Residue replacements in a minibinder against the protease Prp

Target, the ribosomal processing cysteine protease Prp from Bacillota: MIKVTIYHNEKNECVGFRASGHAGQDECGQDIVCAAASILMINTVNAIEQFTGDEFSLVSDEDDGSMECRLAGHPSKEAELLLKTMVQGLTAMEDDEDYTQYIDIIFEEV

Starting minibinder, 73 residues: SAEKLLAMALGQAAAAQAPNATEEEVDERVDKAFEENKDILGGALEDVDEEELKEEIKEYMKENLEMMREAMS

Predicted structure:
Amino acid sequence: MIKVTIYHNEKNECVGFRASGHAGQDECGQDIVCAAASILMINTVNAIEQFTGDEFSLVSDEDDGSMECRLAGHPSKEAELLLKTMVQGLTAMEDDEDYTQYIDIIFEEV
Amino acid sequence: SAEKLLAMALGQAAAAQAPNATEEEVDERVDKAFEENKDILGGALEDVDEEELKEEIKEYMKENLEMMREAMS
Repeated sequence: MIKVTIYHNEKNECVGFRASGHAGQDECGQDIVCAAASILMINTVNAIEQFTGDEFSLVSDEDDGSMECRLAGHPSKEAELLLKTMVQGLTAMEDDEDYTQYIDIIFEEV
Repeated sequence: SAEKLLAMALGQAAAAQAPNATEEEVDERVDKAFEENKDILGGALEDVDEEELKEEIKEYMKENLEMMREAMS
């Protein structure tokens, strides 16, 4: 199971995320939900770096299979759009009756 | 169903990596997104028709590009 925490601020703006359950074991290579979620999260972080001026922290641990991304301040419109699009894709997986048991999304105010 | 989930994820990734892509550039960007994410996909590509998957990725990419451009205008 993949657990994703979406960070939002007081204005309900998306400012980051943390994901766990991506253990570096062979199981992730056979789990369609893990692959799709990894693609969404990694590519979103790359796009924020390439196309926005936002500063962010990225912390990952290969042993835990965890990743955390936090914007340093209030999000630009571009960065928030990229993060919300990522959340939309992750939510679609959670809402799919075939895959809903493999992903859990929670929201946390920071 | 598995094919559609992967196509959605790759289409969103392709759009995020090329937010200014023209319709003429979409095929190239779909190919890049597929290749750059092959390691993550791993066994998930088992028994998947690659050409059919790329067509689905293309559709999702176009939808995401339109959404992003409207939000940015």

The site on Prp is mostly helical. One stretch presents hydrophobic I32, A36, I39 and L40, followed by polar N43, while another contributes K77, L81, T85, G89 and M93. The binder lays helix 1 across both stretches, with helix 2 beside target I39 and helix 3 beside target L81. All structures and effects on binding described here are computed rather than measured. Each trial is compared with the parent sequence, meaning the best design up to that point.

Trial 1 makes the replacements A13N in helix 1 and I40L in helix 2, and scores far below the parent sequence. Binder A13 originally rests against target N43, and binder I40 against target A35 and I39. The variant cannot be placed reliably, so its contacts are unknown. Asparagine may crowd a spot that fits a methyl group, but the two replacements are not separated here.

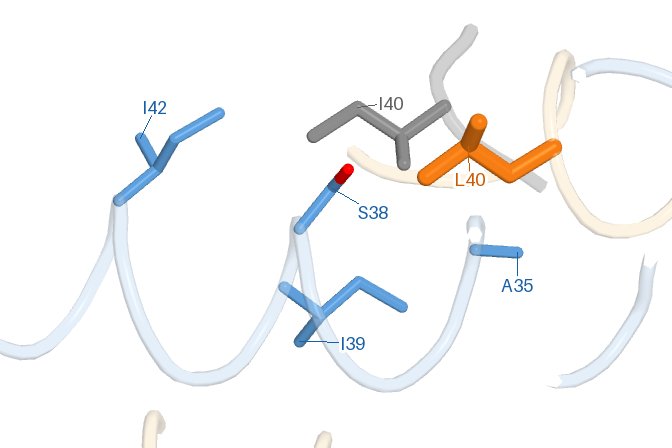
Binder I40L overlaid on the parent's pose, with the old side chain gray, the new one orange, and target A35, S38, I39 and I42 blue. Here and below, any dashes link polar atoms that lie close in one sampled model; the description keeps to bonds found in a majority of the models.

In trial 2, A2L, M8N and M72K together score far below the parent sequence. In helix 1, binder A2 meets target I32 and forms a backbone hydrogen bond with target Y99, while binder M8 covers target G89. Binder M72, in helix 3, lies against target E78 and L81. No dependable complex emerges, possibly because two nonpolar contacts are handed to polar side chains.

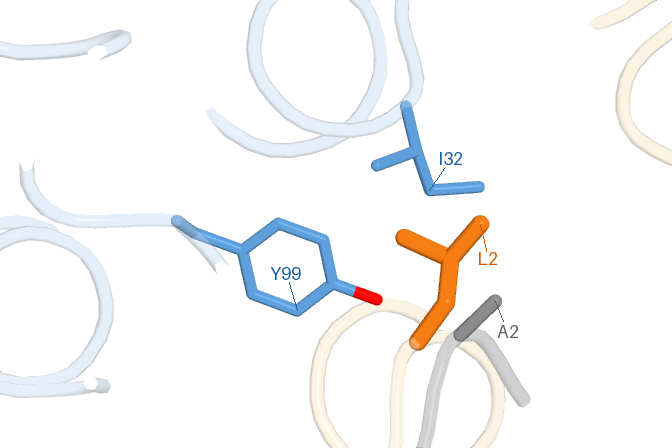
Binder A2L overlaid on the parent's pose, beside target I32 and Y99.

Trial 3, with A9R and L10M in helix 1, scores below the parent sequence. Binder A9 nestles among target A36, I39 and L40, and binder L10 also touches that I39. The new arrangement is uncertain, but a long, charged arginine is a plausible misfit in so close and hydrophobic a space.

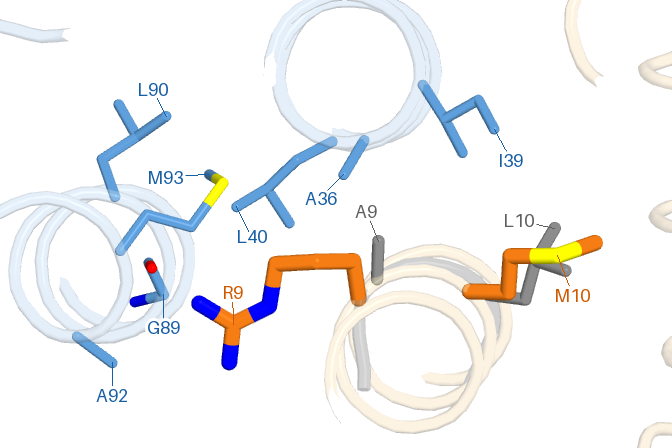
Binder A9R and L10M near target A36, I39, L40 and M93.

Q12N and N37F, the replacements of trial 4, score below the parent sequence. Binder Q12 in helix 1 contacts target L40 and T85 and hydrogen bonds to the latter's backbone. Binder N37 in helix 2 touches target I39 and hydrogen bonds to target N43. The variant's position is unresolved. The shorter amide may not reach its partner, and a phenylalanine side chain cannot replace the other bond.

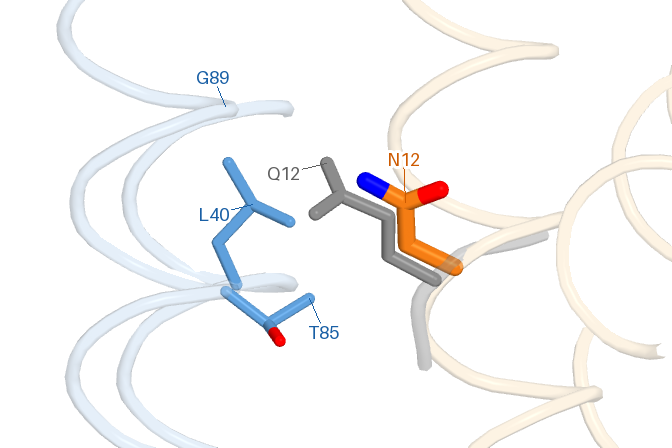
Binder Q12N with target L40, T85 and G89.

Trial 5 combines Q12L, N37S and M72W and scores far below the parent sequence. The model gives no trustworthy placement. Leucine lacks the amide that bonds to target T85, serine has less reach toward target N43, and tryptophan adds bulk near target L81. Any of these could contribute.

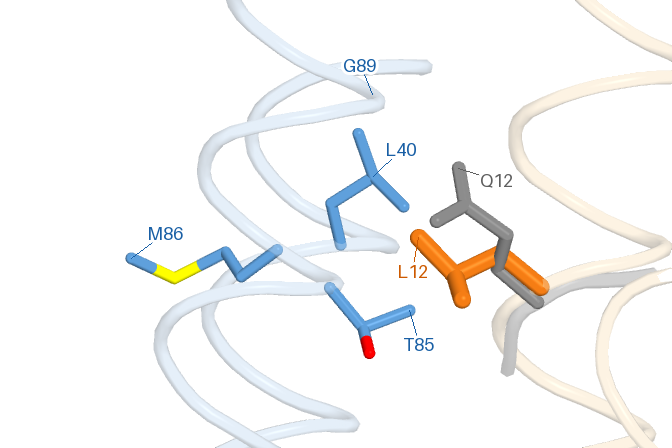
Binder Q12L with target L40, T85, M86 and G89.

With Q12F, N37S and A44R, trial 6 scores below the parent sequence. The same two amides are removed, and a charge replaces the binder loop alanine that touches target I32. Lost hydrogen bonds are again a reasonable explanation, though the new contacts cannot be established.

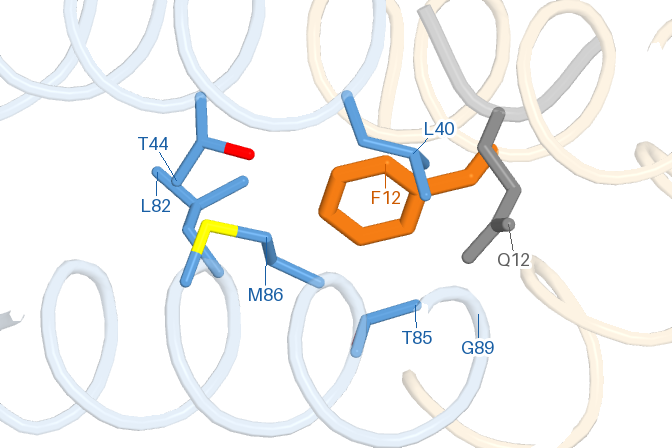
Binder Q12F among target L40, T44, L82, T85 and M86.

Trial 7 introduces A2W and I40H, which score below the parent sequence. How this variant docks is unclear. Tryptophan may be too large beside target I32, or histidine too polar for the surface formed by target A35 and I39.

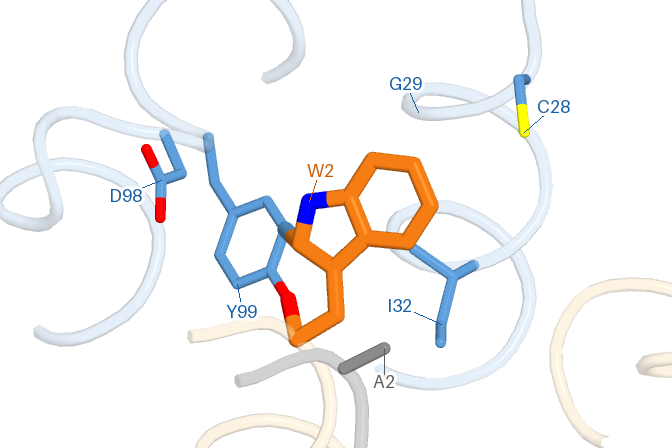
Binder A2W near target C28, I32, D98 and Y99.

S1T, A9M and Q12H leave trial 8 scoring far below the parent sequence. The terminal binder S1 only grazes target D98 and Y99, whereas binder A9 and Q12 both sit against target L40. Without a reliable model of the variant, disruption at these two central positions is only the likelier guess.

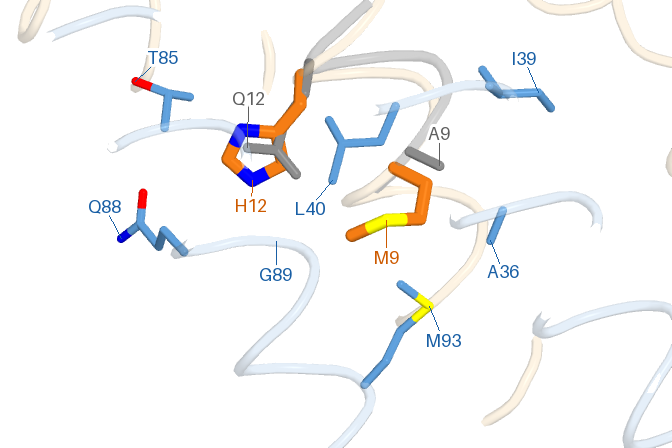
Binder A9M and Q12H with target A36, I39, L40, T85 and M93.

Trial 9 carries A2M, Q12N and A18Q and scores below the parent sequence. Binder A18 lies in a loop with no consistent target contact, so suspicion falls on the added bulk near target I32 and the shortened amide near target T85. The prediction does not settle on a binding arrangement, and the starting design remains the parent sequence.

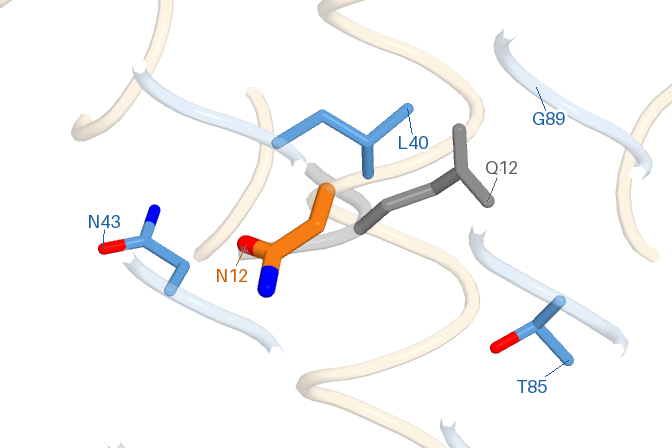
Binder Q12N beside target L40, N43, T85 and G89.

In trial 10, A16V, Q17M and M72L together score far above the parent sequence. In helix 1, binder A16 only skims the target, while valine makes firm contact with target N43, A47 and L82. Binder M17 gives up glutamine's hydrogen bond to the target N43 backbone and instead lies along target N43, N46 and A47. Binder L72 retains target L81 and trades target E78 for K77, with which it also forms a backbone hydrogen bond. Fuller nonpolar packing probably explains the gain, although no replacement is isolated. All three are carried forward.

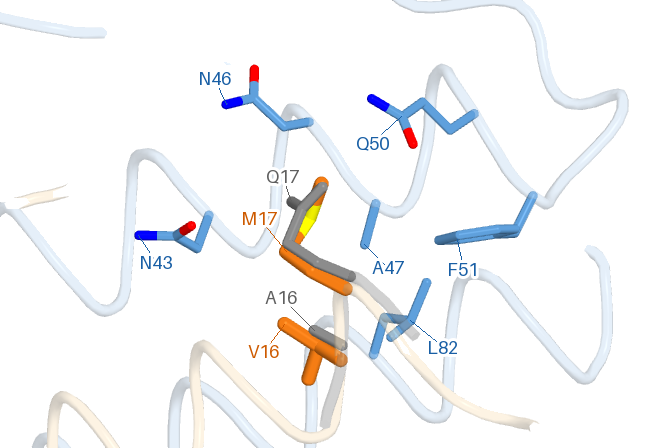
Binder Q17M and A16V with target N43, N46, A47 and L82.

Trial 11, with L41A, A44L and E63G, scores above the parent sequence. Shortening binder L41 in helix 2 removes its contact with target I39 and leaves a faint one with target A35. In the loop, binder L44 engages target I32, which the parent's alanine only brushes, while binder L6 loses its hold on that residue. Binder position 63 in helix 3 has no lasting target contact in either form. Better cover of target I32 from the loop may outweigh the losses. This variant becomes the parent sequence.

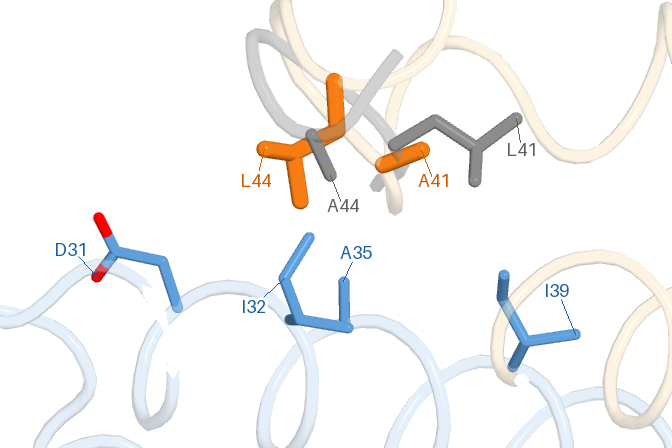
Binder A44L and L41A with target D31, I32, A35 and I39.

E46D and I57A, made in trial 12, score above the parent sequence. Neither binder position, the first in a loop and the second in helix 3, holds a contact with the target before or after, and binder L10 loses its contact with target I39. The contacts do not explain the gain. Both replacements are kept.

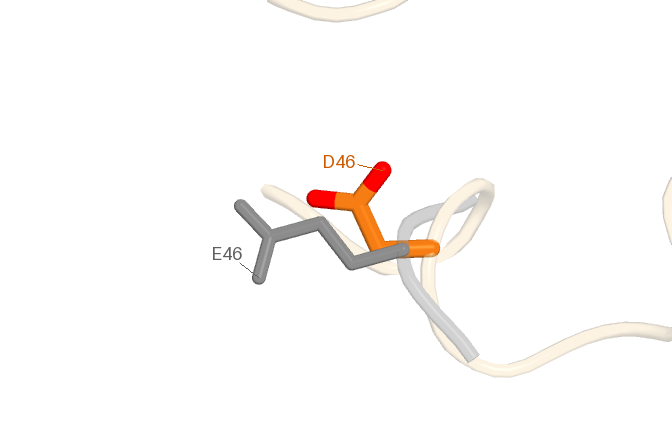
Binder E46D, with no target residue near enough to be drawn.

Trial 13 combines I40L, L44T and A71E and scores about level with the parent sequence. Binder L40 meets target S38, I39 and I42, as the parent's isoleucine does. Binder T44 keeps target D31 and I32 and adds A35, and binder E71 still touches target L81. Elsewhere, binder L6 and L10 regain target I32 and I39 respectively, while binder L5 loses target V33. The apparent tolerance of I40L points to A13N as the problem in trial 1, although the backgrounds differ. The parent sequence is retained.

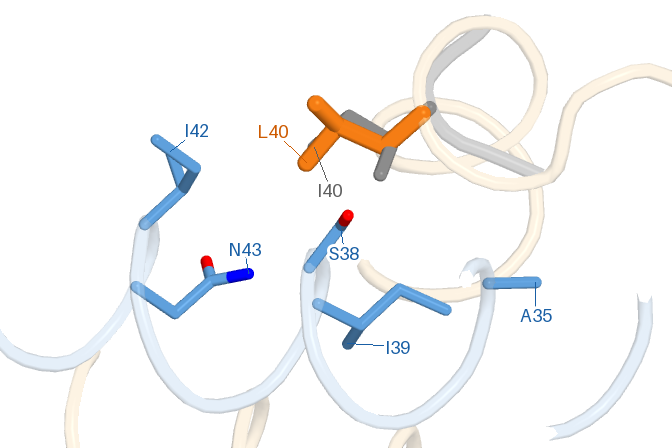
Binder I40L beside target S38, I39 and I42.

With V16F, N37H and L44A, trial 14 scores far below the parent sequence. Binder F16 keeps target A47 and L82 but exchanges target N43 for T44 and T85. Binder H37 still touches target I39 but makes no hydrogen bond to target N43, and binder A44 loses target D31. Binder M8 and M17 also lose target L40 and N46 respectively. The large ring may displace helix 1, compounding the lost interactions with target N43.

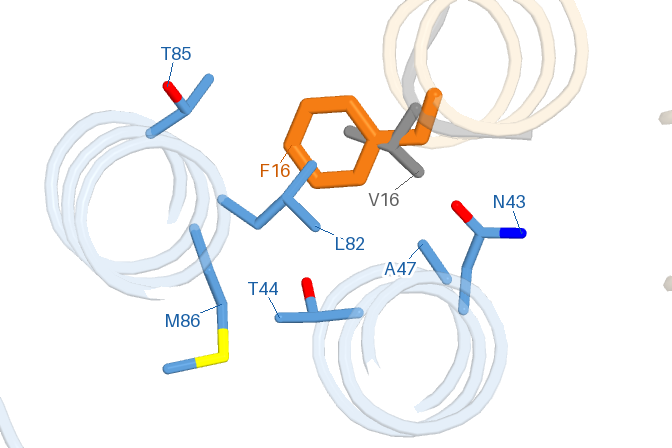
Binder V16F among target N43, T44, A47, L82 and T85.

Trial 15 introduces L6I, V16D and N37L, which score far below the parent sequence. The parent's L6 has only glancing contact with target A35 and A36, making the other replacements likelier causes. Aspartate would bring a charge against nonpolar target A47 and L82, and a leucine side chain cannot hydrogen bond to target N43. The modelled complex is too uncertain to confirm either idea.

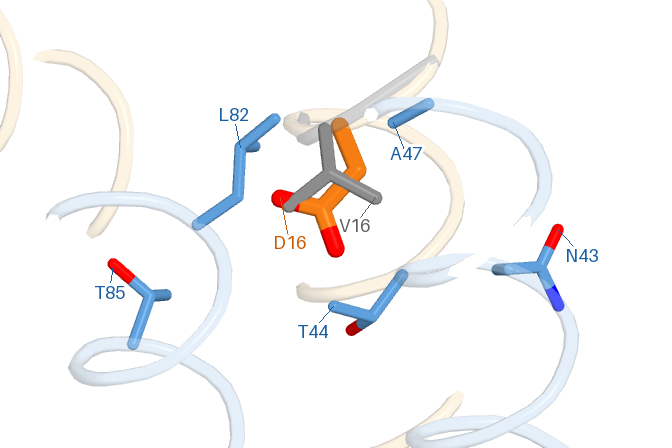
Binder V16D overlaid on the parent's pose, near target N43, A47 and L82.

In trial 16, M67L and L72E score below the parent sequence. Binder M67 in helix 3 rests on target T85, whereas leucine merely grazes target Q88. Binder E72 loses target K77 and scarcely reaches L81. Binder M68 and A71 also lose target L81, and binder M8 loses target L40, suggesting that the end of helix 3 loosens as a whole.

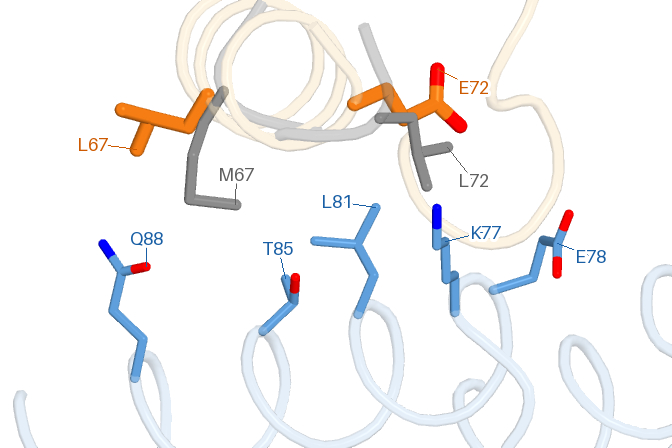
Binder L72E and M67L with target K77, L81, T85 and Q88.

Trial 17, with S1G and A2L, scores below the parent sequence. Binder G1 keeps a marginal contact with target Y99 but no longer with D98. Binder L2 preserves alanine's contact with target I32 and its backbone hydrogen bond to target Y99, and binder M67 gains target Q88. These contacts offer no clear reason for the decline, and neither replacement is kept.

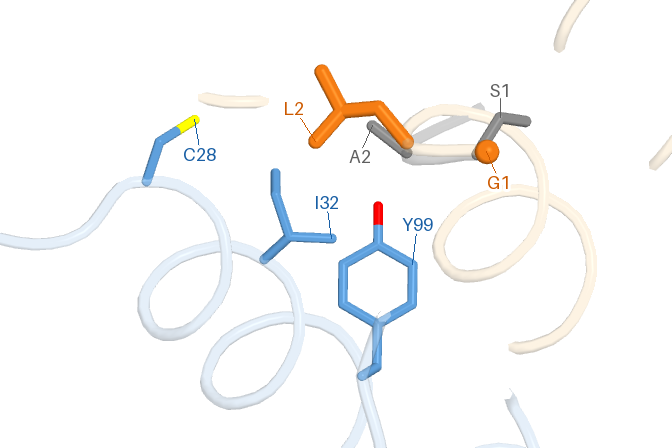
Binder A2L and S1G near target C28, I32 and Y99.

The best design overall comes from trial 12 and carries A16V, Q17M, L41A, A44L, E46D, I57A, E63G and M72L. It scores far above the starting design, and its interface is predicted with confidence.

Final sequence: SAEKLLAMALGQAAAVMAPNATEEEVDERVDKAFEENKDIAGGLLDDVDEEELKEEAKEYMKGNLEMMREALS

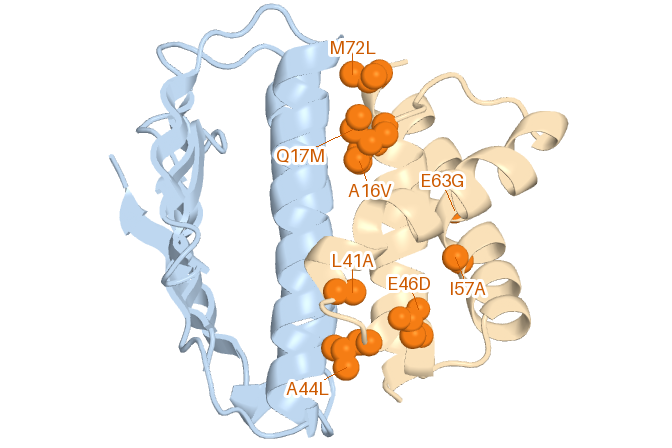
The whole final complex, with the target pale blue, the binder pale orange and the side chains that differ from the start as orange spheres.

The predictions favor a binder whose helix 1 carries the interface with closely fitted, mostly nonpolar side chains. Binder L5 and M8 cover the hydrophobic surface around target M93, while alanines at binder positions 2, 9 and 13 sit against target I32, L40 and N43 respectively. Valine at binder position 16 and methionine at 17 extend the packing over target A47. Two binder amides supply hydrogen bonds, Q12 to the target T85 backbone and N37 to target N43, and every variant replacing either scores below its parent sequence.

On the flanks, the predictions favor isoleucine or leucine at binder position 40 against target I39, leucine or threonine at binder position 44 against target I32, and nonpolar binder M67, M68 and L72 over the patch containing target L81 and T85. They disfavor designs with larger residues at binder positions 2, 9 or 13, phenylalanine or aspartate at 16, or a charge or tryptophan at 72. Because every trial changes several residues at once, each of these preferences is an inference from combinations.